# Designing an antibody against a Ralstonia ferredoxin

The target is the ferredoxin component of the naphthalene 1,2-dioxygenase/salicylate 5-hydroxylase systems of Ralstonia sp.

Target sequence: MTQNWIDAACLDDIPEGDVVGVKVNGKEIALYEVEGEIYATDNLCTHGAARMSDGFLEGREIECPLHQGRFDVCTGKALCTPLTKDIKTYPVKIENMRVMLKME

The site combines strands, loops and a little helix, with acidic side chains lying among aromatic and aliphatic ones. The binder is an antibody Fv.

Starting design: VH: EVQLVQSGAEVKKPGSSVKVSCKASGGSSKYYIDSWVRQAPGQGLEWMGGIISALGIINYAQKFQGRVTITADESTSTAYMELSSLRSEDTAVYYCARVERGFGKDEISWGQGTLVTVSS VL: NFMLTQPHSVSESPGKTVTISCTRSSGDIRDNFVYWYQQRPGSAPTTVIYRNDKRPSGVPDRFSGSIDSSSNSASLTISGLKTEDEADYYCQSLDSDLEHDVFGGGTKLTVL

In silico complex, binder last:
Amino acid sequence: MTQNWIDAACLDDIPEGDVVGVKVNGKEIALYEVEGEIYATDNLCTHGAARMSDGFLEGREIECPLHQGRFDVCTGKALCTPLTKDIKTYPVKIENMRVMLKME
Amino acid sequence: EVQLVQSGAEVKKPGSSVKVSCKASGGSSKYYIDSWVRQAPGQGLEWMGGIISALGIINYAQKFQGRVTITADESTSTAYMELSSLRSEDTAVYYCARVERGFGKDEISWGQGTLVTVSS
Amino acid sequence: NFMLTQPHSVSESPGKTVTISCTRSSGDIRDNFVYWYQQRPGSAPTTVIYRNDKRPSGVPDRFSGSIDSSSNSASLTISGLKTEDEADYYCQSLDSDLEHDVFGGGTKLTVL
């Protein structure tokens, strides 16, 4: 068990099949609901200032609203050109209806 | 579909400025890119600069740096391009273009063009 | 800064296929999406290809786009050429950050 699990959000605040941005320890994080599971990435796009929480989630793929790069939200892997840099993901667990992130 | 309507043709003297407007209607995207592109008679398309209003990003082609100013008024859905210190070589048709983002798709619209004639 | 080089002109007969190249002088063609525009005399450009290889609604499927990383180029291919395809064609490397957005010099397509 890591000691760096941090409370990020209420589970009920995460819309089904969608993405929301939260701030955790001063860092912007995107939270995704995909088929009953919650995933987390950095909220800022790897190529600029656009936020993934303003992007387009379809299945487990998030598309940056500006650069049109796509990431697998489960792995953070960049899925197409011109986007080549993976986005950072965070381990997630649910405790007592709270979304917990592992940071640091 | 986005429709872009530009201001009318202008005749200007050397050393003056021109400000061209581009009014958008029908768009629904949160993020869009407005670009300004000109075409001198018998010449190709030349990018002048652009604006991403939602992010406050504005950039200009090096050739026009210091002479071009691009702005937007989101309340009226209108972008503007102002070119100063006009010379005869600035005689061209000036276009605005908008790229609206969607999942896997772009909607790209071009304005009708604005002829700017610079003559003494 | 980089340039996009297109042939000045191409010609071909109706029913045949033409390919218009767009070669990037430095950096990688894959760094930005490539867009293709058709322009008839006296008219504003219209988009025939977006995001390298996608067609807007209403553009016939005989228009296609591709990227070739080995030659550092993009291509517009028009099959089944029709006389109405006679126009100027421009490629653009569209920079979503607006730092360096570039148009090719244009290609005049003649359909004989």

Numbering runs sequentially along each chain. Antibody residues are marked heavy or light, and all others belong to the target. Every structure, and every verdict on how a mutation affects binding, comes from computation rather than measurement. Each round modifies the current lead, the best design so far, and its mutations are kept only if the variant comes out ahead.

## Round 1

Q: Heavy Tyr31 lies against target Ala50, Asp54 and Pro65 and hydrogen-bonds to Asp54, while heavy Phe103 rests on Phe56, Glu58, Glu63 and Arg70. What do heavy p.Tyr31Lys and p.Phe103Pro do together?

A: Predicted binding is weaker. The variant cannot be placed reliably on the target, so its contacts are unknown. Losing two aromatic rings is a plausible cause.

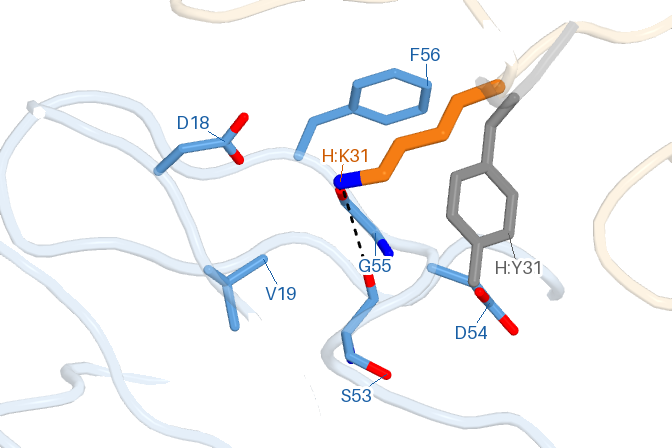
Heavy p.Tyr31Lys near target Asp54, Gly55 and Phe56, with the old binder overlaid on the new pose, the old side chain gray, the new one orange and the target blue. Each close-up shows one of several predicted models, with close polar atoms joined by dashes; the text goes by what most predictions agree on, which may be fewer bonds.

## Round 2

Q: What if the same two rings, beside target Asp54 and Phe56, are replaced through heavy p.Tyr31Asn and p.Phe103Arg?

A: This pair also comes out behind in the prediction, again with no dependable pose. Arginine might seem suited to the nearby glutamates, but charge apparently cannot make up for both rings.

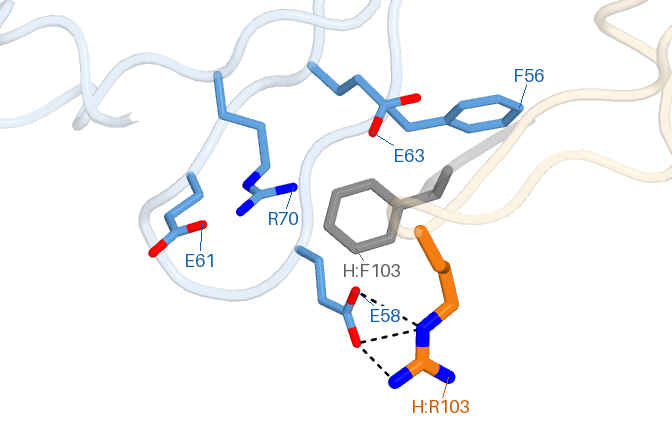
Heavy p.Phe103Arg with target Phe56, Glu58, Glu61, Glu63 and Arg70.

## Round 3

Q: Heavy Ile33 sits against target Leu66. How does heavy p.Ile33Leu fare?

A: Predicted binding is stronger, and this becomes the current lead. Heavy Leu33 has no lasting target contact, but light Arg30 now meets Leu83 and forms a backbone-to-backbone hydrogen bond with it. Two hydrogen bonds to Gln68 disappear. The benefit may be indirect, through a shift in how the antibody sits.

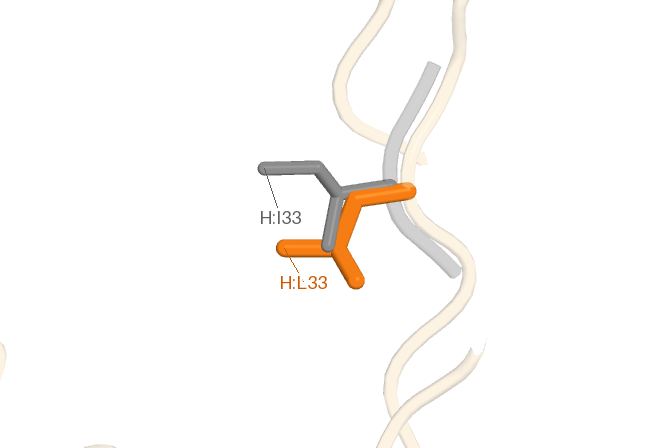
Heavy p.Ile33Leu, with the old binder overlaid on the new pose and no target residue close enough to draw.

## Round 4

Q: Light Ser96 only grazes target His47 and His67. What follows from light p.Ser96Gln?

A: The variant falls behind in the prediction. The glutamine merely brushes Leu66. Light Asp97 gains contacts with Leu66 and His67, but light Arg30 loses Leu83 and light Phe33 loses Thr81, probably a poor trade.

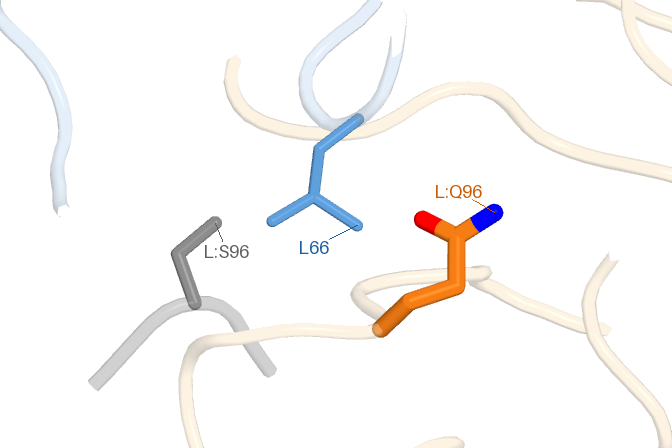
Light p.Ser96Gln near target Leu66, with the old binder overlaid on the new pose.

## Round 5

Q: Light Phe33 packs against target Gln68, Thr81 and Pro82. What does adding a hydroxyl with light p.Phe33Tyr do?

A: It weakens predicted binding. The tyrosine keeps Gln68 and Pro82 and hydrogen-bonds to the Thr81 backbone, yet light Arg30 again lets go of Leu83. The new bond may come at the expense of a more useful neighboring one.

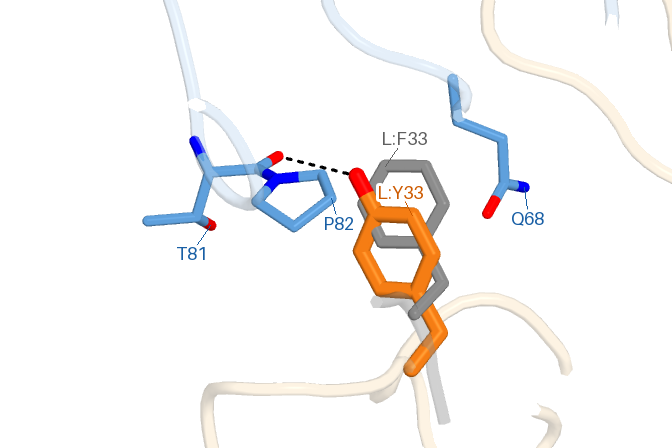
Light p.Phe33Tyr with target Gln68, Thr81 and Pro82.

## Round 6

Q: Light Asp31 skims target Pro82 and Leu83, as light Ser96 does His47 and His67. What happens when light p.Asp31Val accompanies p.Ser96Gln?

A: The pair comes out ahead in the prediction, and both join the current lead. Light Gln96 now lies against His47 and hydrogen-bonds to it, while light Val31 still only skims Pro82 and Leu83. Since the glutamine alone fell behind, the valine appears to matter, perhaps by removing a charge beside two nonpolar residues.

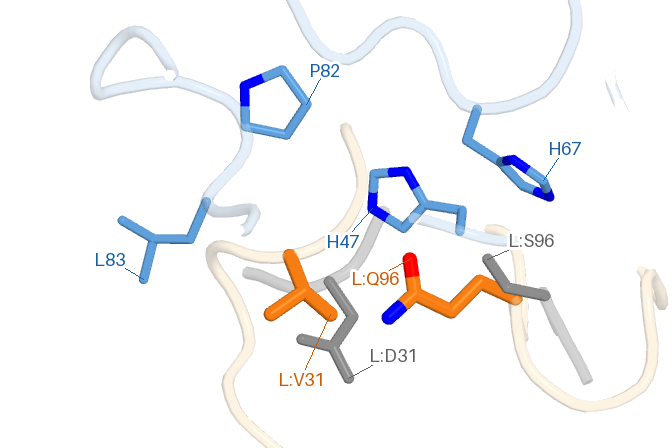
Light p.Ser96Gln and p.Asp31Val with target His47, His67, Pro82 and Leu83.

## Round 7

Q: Heavy Arg101 leans on target Phe56 and hydrogen-bonds to the backbones of Pro65 and Leu66, while heavy Gly102 grazes Phe56 and Glu63. How do heavy p.Arg101Thr and p.Gly102Trp fare?

A: Predicted binding is weaker. Threonine keeps the Phe56 contact but neither backbone bond, and tryptophan adds no firm packing. Heavy Asp106 and light Tyr35 also lose their bonds to Gln68. Threonine is probably too short to do the arginine's job, though neither mutation is tested alone.

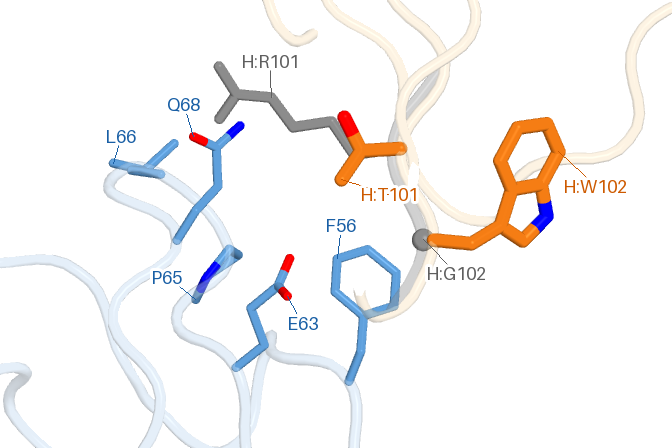
Heavy p.Arg101Thr and p.Gly102Trp with target Phe56, Glu63, Pro65, Leu66 and Gln68.

## Round 8

Q: Heavy Phe103 covers target Phe56, Glu58, Glu61, Glu63 and Arg70, and light Arg51 forms a salt bridge with Glu63. What comes of heavy p.Phe103Leu with light p.Arg51Tyr?

A: Predicted binding is far weaker, and no trustworthy pose emerges. Removing a broad ring and a charge pair together likely undermines the hold around Glu63, but their shares cannot be separated.

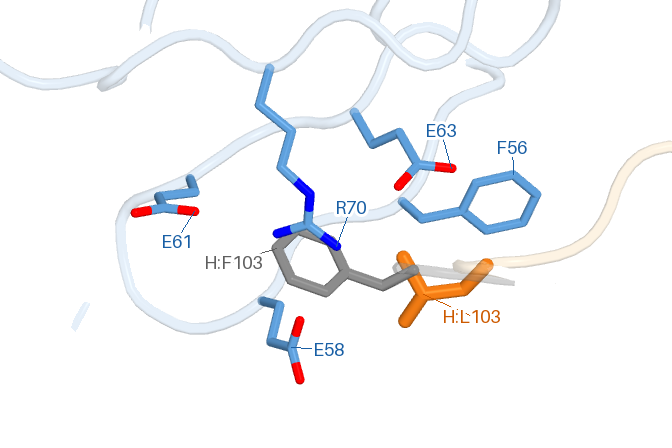
Heavy p.Phe103Leu with target Phe56, Glu58, Glu61, Glu63 and Arg70.

## Round 9

Q: Heavy Leu55 touches target Asp54, and light Arg30 holds Leu83 through packing and a backbone bond. What do heavy p.Leu55Tyr and light p.Arg30Leu change?

A: The prediction is about level, so neither is kept. The tyrosine contacts Ala50 and hydrogen-bonds to Asp54 and the target's Arg51 backbone, additions that bring no evident gain. Light Leu30 keeps both Leu83 contacts, consistent with a main-chain bond that does not require arginine.

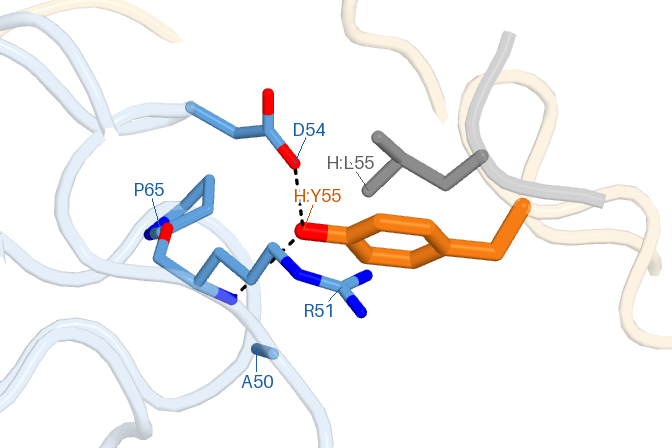
Heavy p.Leu55Tyr with target Ala50, Arg51, Asp54 and Pro65.

## Round 10

Q: In the current lead, heavy Tyr31 rests on target Phe56. What does heavy p.Tyr31Lys do alone?

A: Predicted binding is about the same, and tyrosine stays. Lysine packs against Asp54 and Phe56 and bonds to the Asp54 and Gly55 backbones, possibly offset by heavy Arg101 losing its Leu66 bond. This points toward proline as the trouble in round 1, although the background differs.

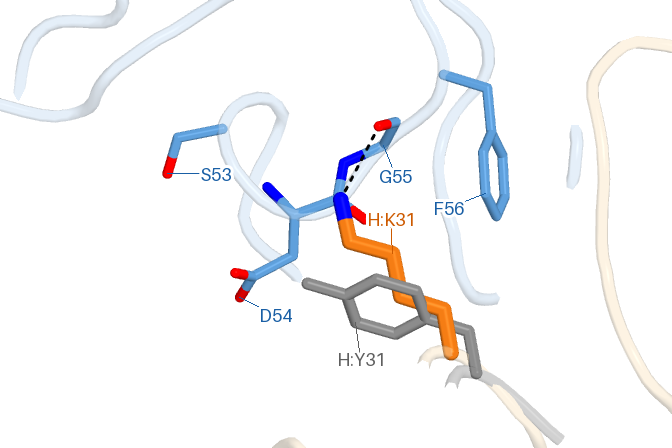
Heavy p.Tyr31Lys with target Ser53, Asp54, Gly55 and Phe56.

## Round 11

Q: Heavy Lys30 now has no persistent target contact, and heavy Tyr31 lies on Phe56. How do heavy p.Lys30Arg and p.Tyr31Ile fare?

A: They strengthen predicted binding and enter the current lead. Heavy Arg30 hydrogen-bonds to the Asp54 and Gly55 backbones, while heavy Ile31 preserves the Phe56 contact. Arginine's several hydrogen-bond donors suit neighboring carbonyls, a plausible reason, though the gain belongs to the pair.

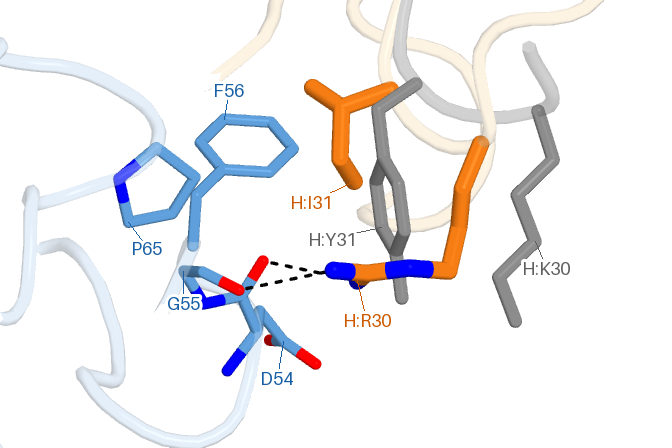
Heavy p.Tyr31Ile and p.Lys30Arg with target Asp54, Gly55, Phe56 and Pro65.

## Round 12

Q: Neither heavy Leu33 nor heavy Val99 consistently touches the target. What results from heavy p.Leu33Ile and p.Val99Ile?

A: The prediction hardly moves, leaving the current lead in place. Neither isoleucine makes a steady contact. The advantage of leucine in round 3 may depend on background, or the second mutation may mask its loss.

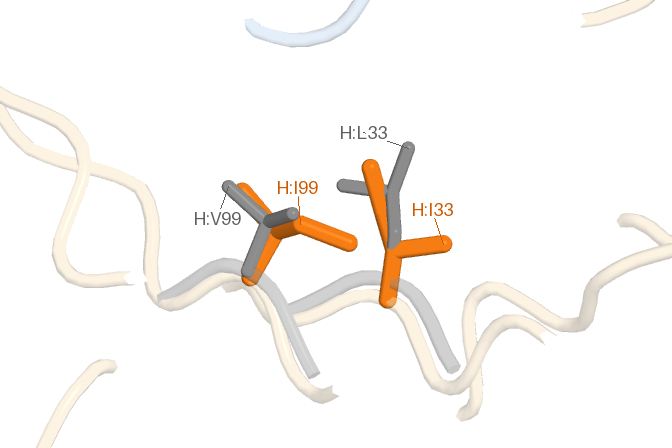
Heavy p.Leu33Ile and p.Val99Ile, with no target residue close enough to draw.

## Round 13

Q: Light Val31 lightly touches target Pro82 and Leu83. What happens when light p.Val31Gly removes its side chain?

A: Predicted binding is essentially unchanged, and valine is retained. The glycine backbone hydrogen-bonds to His67, while light Glu99 loses its hold on that histidine. Round 6 may therefore owe more to removing aspartate than to adding valine.

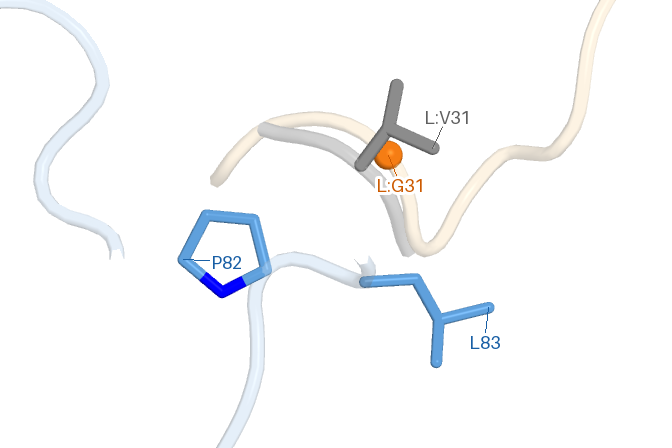
Light p.Val31Gly with target Pro82 and Leu83.

## Round 14

Q: Heavy Arg30 bonds to the target backbone at Asp54 and Gly55, and heavy Phe103 spans Phe56, Arg70 and three glutamates. What do heavy p.Arg30Asn and p.Phe103Gln do?

A: The variant comes out far behind in the prediction. Asparagine makes no stable contact. Glutamine bonds to the Phe56 and Glu61 backbones but packs only against Phe56 and Glu58. Its new bonds apparently cannot repay the combined loss of the arginine's reach and the ring's surface.

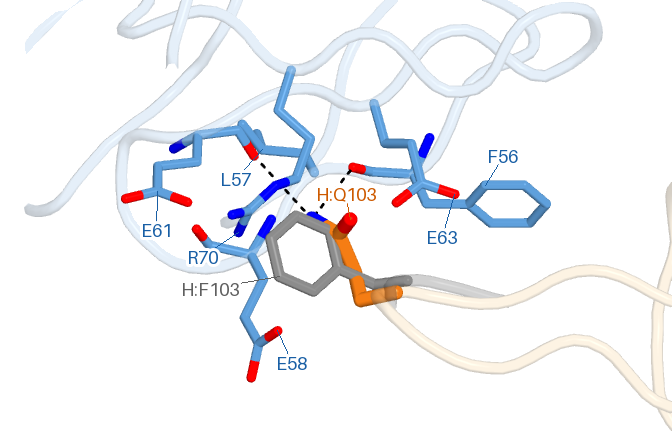
Heavy p.Phe103Gln with target Phe56, Glu58, Glu61, Glu63 and Arg70.

## Round 15

Q: Heavy Gly102 brushes target Phe56 and Glu63, and light Tyr35 hydrogen-bonds to Gln68. What is the effect of heavy p.Gly102Tyr with light p.Tyr35Gln?

A: The two designs roughly tie in the prediction, so the current lead stands. Heavy Tyr102 touches the target as faintly as glycine does, and light Gln35 loses the Gln68 bond. That bond may be dispensable, or a new one from light Asp97 to His47 may compensate.

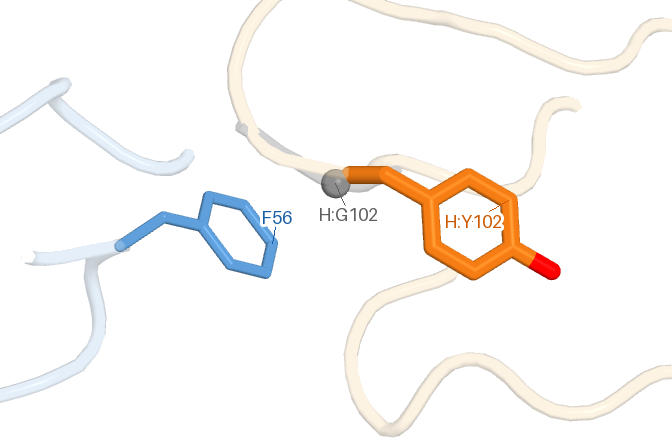
Heavy p.Gly102Tyr beside target Phe56.

## Round 16

Q: Light Gln96 lies against target His47. What does restoring serine with light p.Gln96Ser do?

A: Predicted binding stays about level, and glutamine remains. The serine reaches His47 through a backbone hydrogen bond, while light Glu99 trades His67 for Leu66. The longer side chain seems unnecessary in this background.

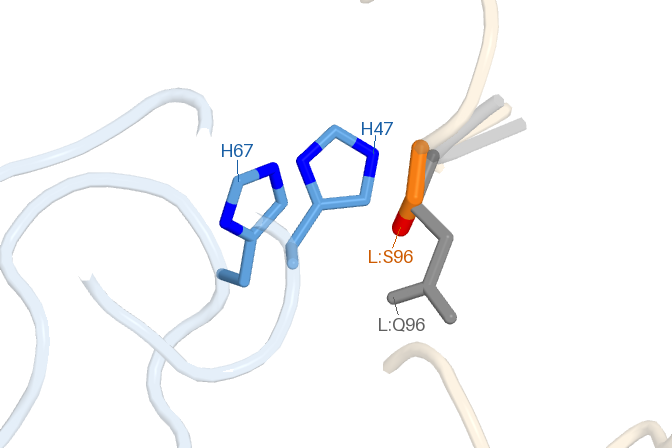
Light p.Gln96Ser with target His47 and His67.

## Round 17

Q: Heavy Phe103 covers the target patch around Phe56 and Glu63, while light Glu99 touches and hydrogen-bonds to His67. How do heavy p.Phe103Pro and light p.Glu99Leu fare?

A: They come out behind in the prediction. Proline reaches only Phe56 and Glu58, and leucine just grazes Ala49 and Leu66. The lost ring is the likelier cause, since light Glu99 releases His67 without a net penalty in rounds 13 and 16.

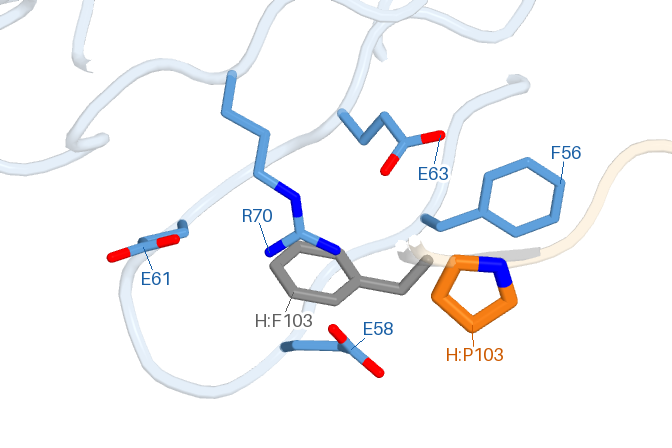
Heavy p.Phe103Pro with target Phe56, Glu58, Glu61, Glu63 and Arg70.

## Round 18

Q: Light Phe33 sits on target Gln68, Thr81 and Pro82. What follows from light p.Phe33Gln?

A: Predicted binding is weaker. Glutamine retains only a faint contact with Gln68. Light Arg30 loses its Leu83 backbone bond, and heavy Arg101 loses its bonds to Pro65 and Leu66. The ring probably helps seat both chains.

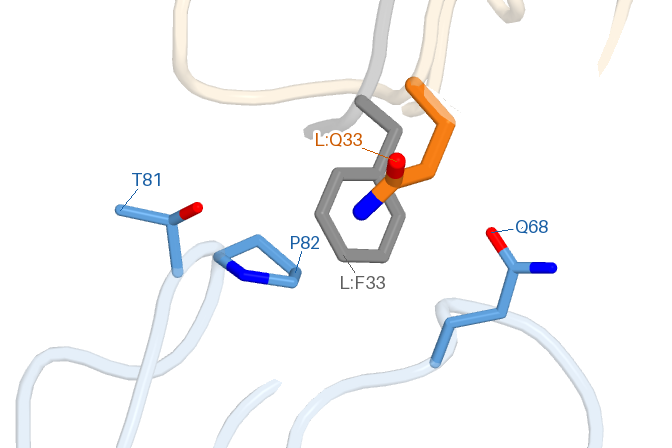
Light p.Phe33Gln with target Gln68, Thr81 and Pro82.

## The final design

The best design is the current lead from round 11, with predicted binding far stronger than at the start and a confidently modelled interface. It carries heavy p.Lys30Arg, p.Tyr31Ile and p.Ile33Leu, plus light p.Asp31Val and p.Ser96Gln.

Final sequence: VH: EVQLVQSGAEVKKPGSSVKVSCKASGGSSRIYLDSWVRQAPGQGLEWMGGIISALGIINYAQKFQGRVTITADESTSTAYMELSSLRSEDTAVYYCARVERGFGKDEISWGQGTLVTVSS VL: NFMLTQPHSVSESPGKTVTISCTRSSGDIRVNFVYWYQQRPGSAPTTVIYRNDKRPSGVPDRFSGSIDSSSNSASLTISGLKTEDEADYYCQSLDQDLEHDVFGGGTKLTVL

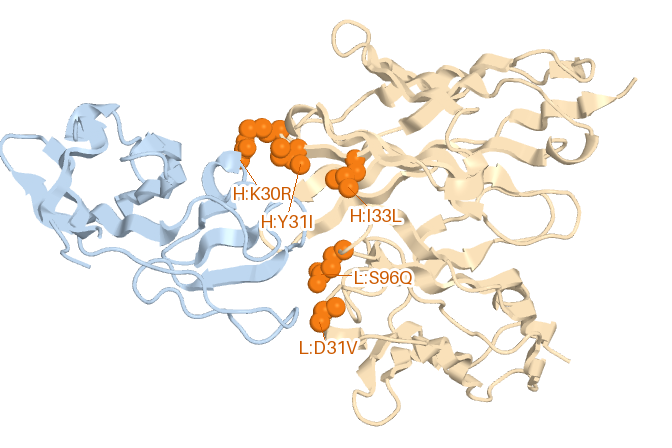
The whole final complex, with the target pale blue, the binder pale orange and side chains that differ from the start as orange spheres.

## What this target wants

The predictions favor two phenylalanines. Heavy Phe103 covers target Phe56, Glu58, Glu61, Glu63 and Arg70, and every variant replacing it falls behind, though always with a second mutation. Light Phe33 covers Gln68, Thr81 and Pro82, where tyrosine and glutamine each do worse.

They also favor hydrogen bonds to the target's backbone: from long arginines at heavy 30 (Asp54, Gly55) and heavy 101 (Pro65, Leu66), and from the main chain of light 30 (Leu83). Light Arg51 pairs with Glu63, and heavy Asp106 bonds to Gln68. Heavy 31 accepts varied side chains that reach Phe56, and light 31 appears to prefer an uncharged residue.

By these predictions, the changes to avoid are smaller or more polar replacements for either phenylalanine, shortening the two heavy-chain arginines, and disturbing the Leu83 backbone bond. Variants with extra bulk at heavy 55 or 102 show no predicted gain, and a new hydrogen bond should always be weighed against the contacts it displaces.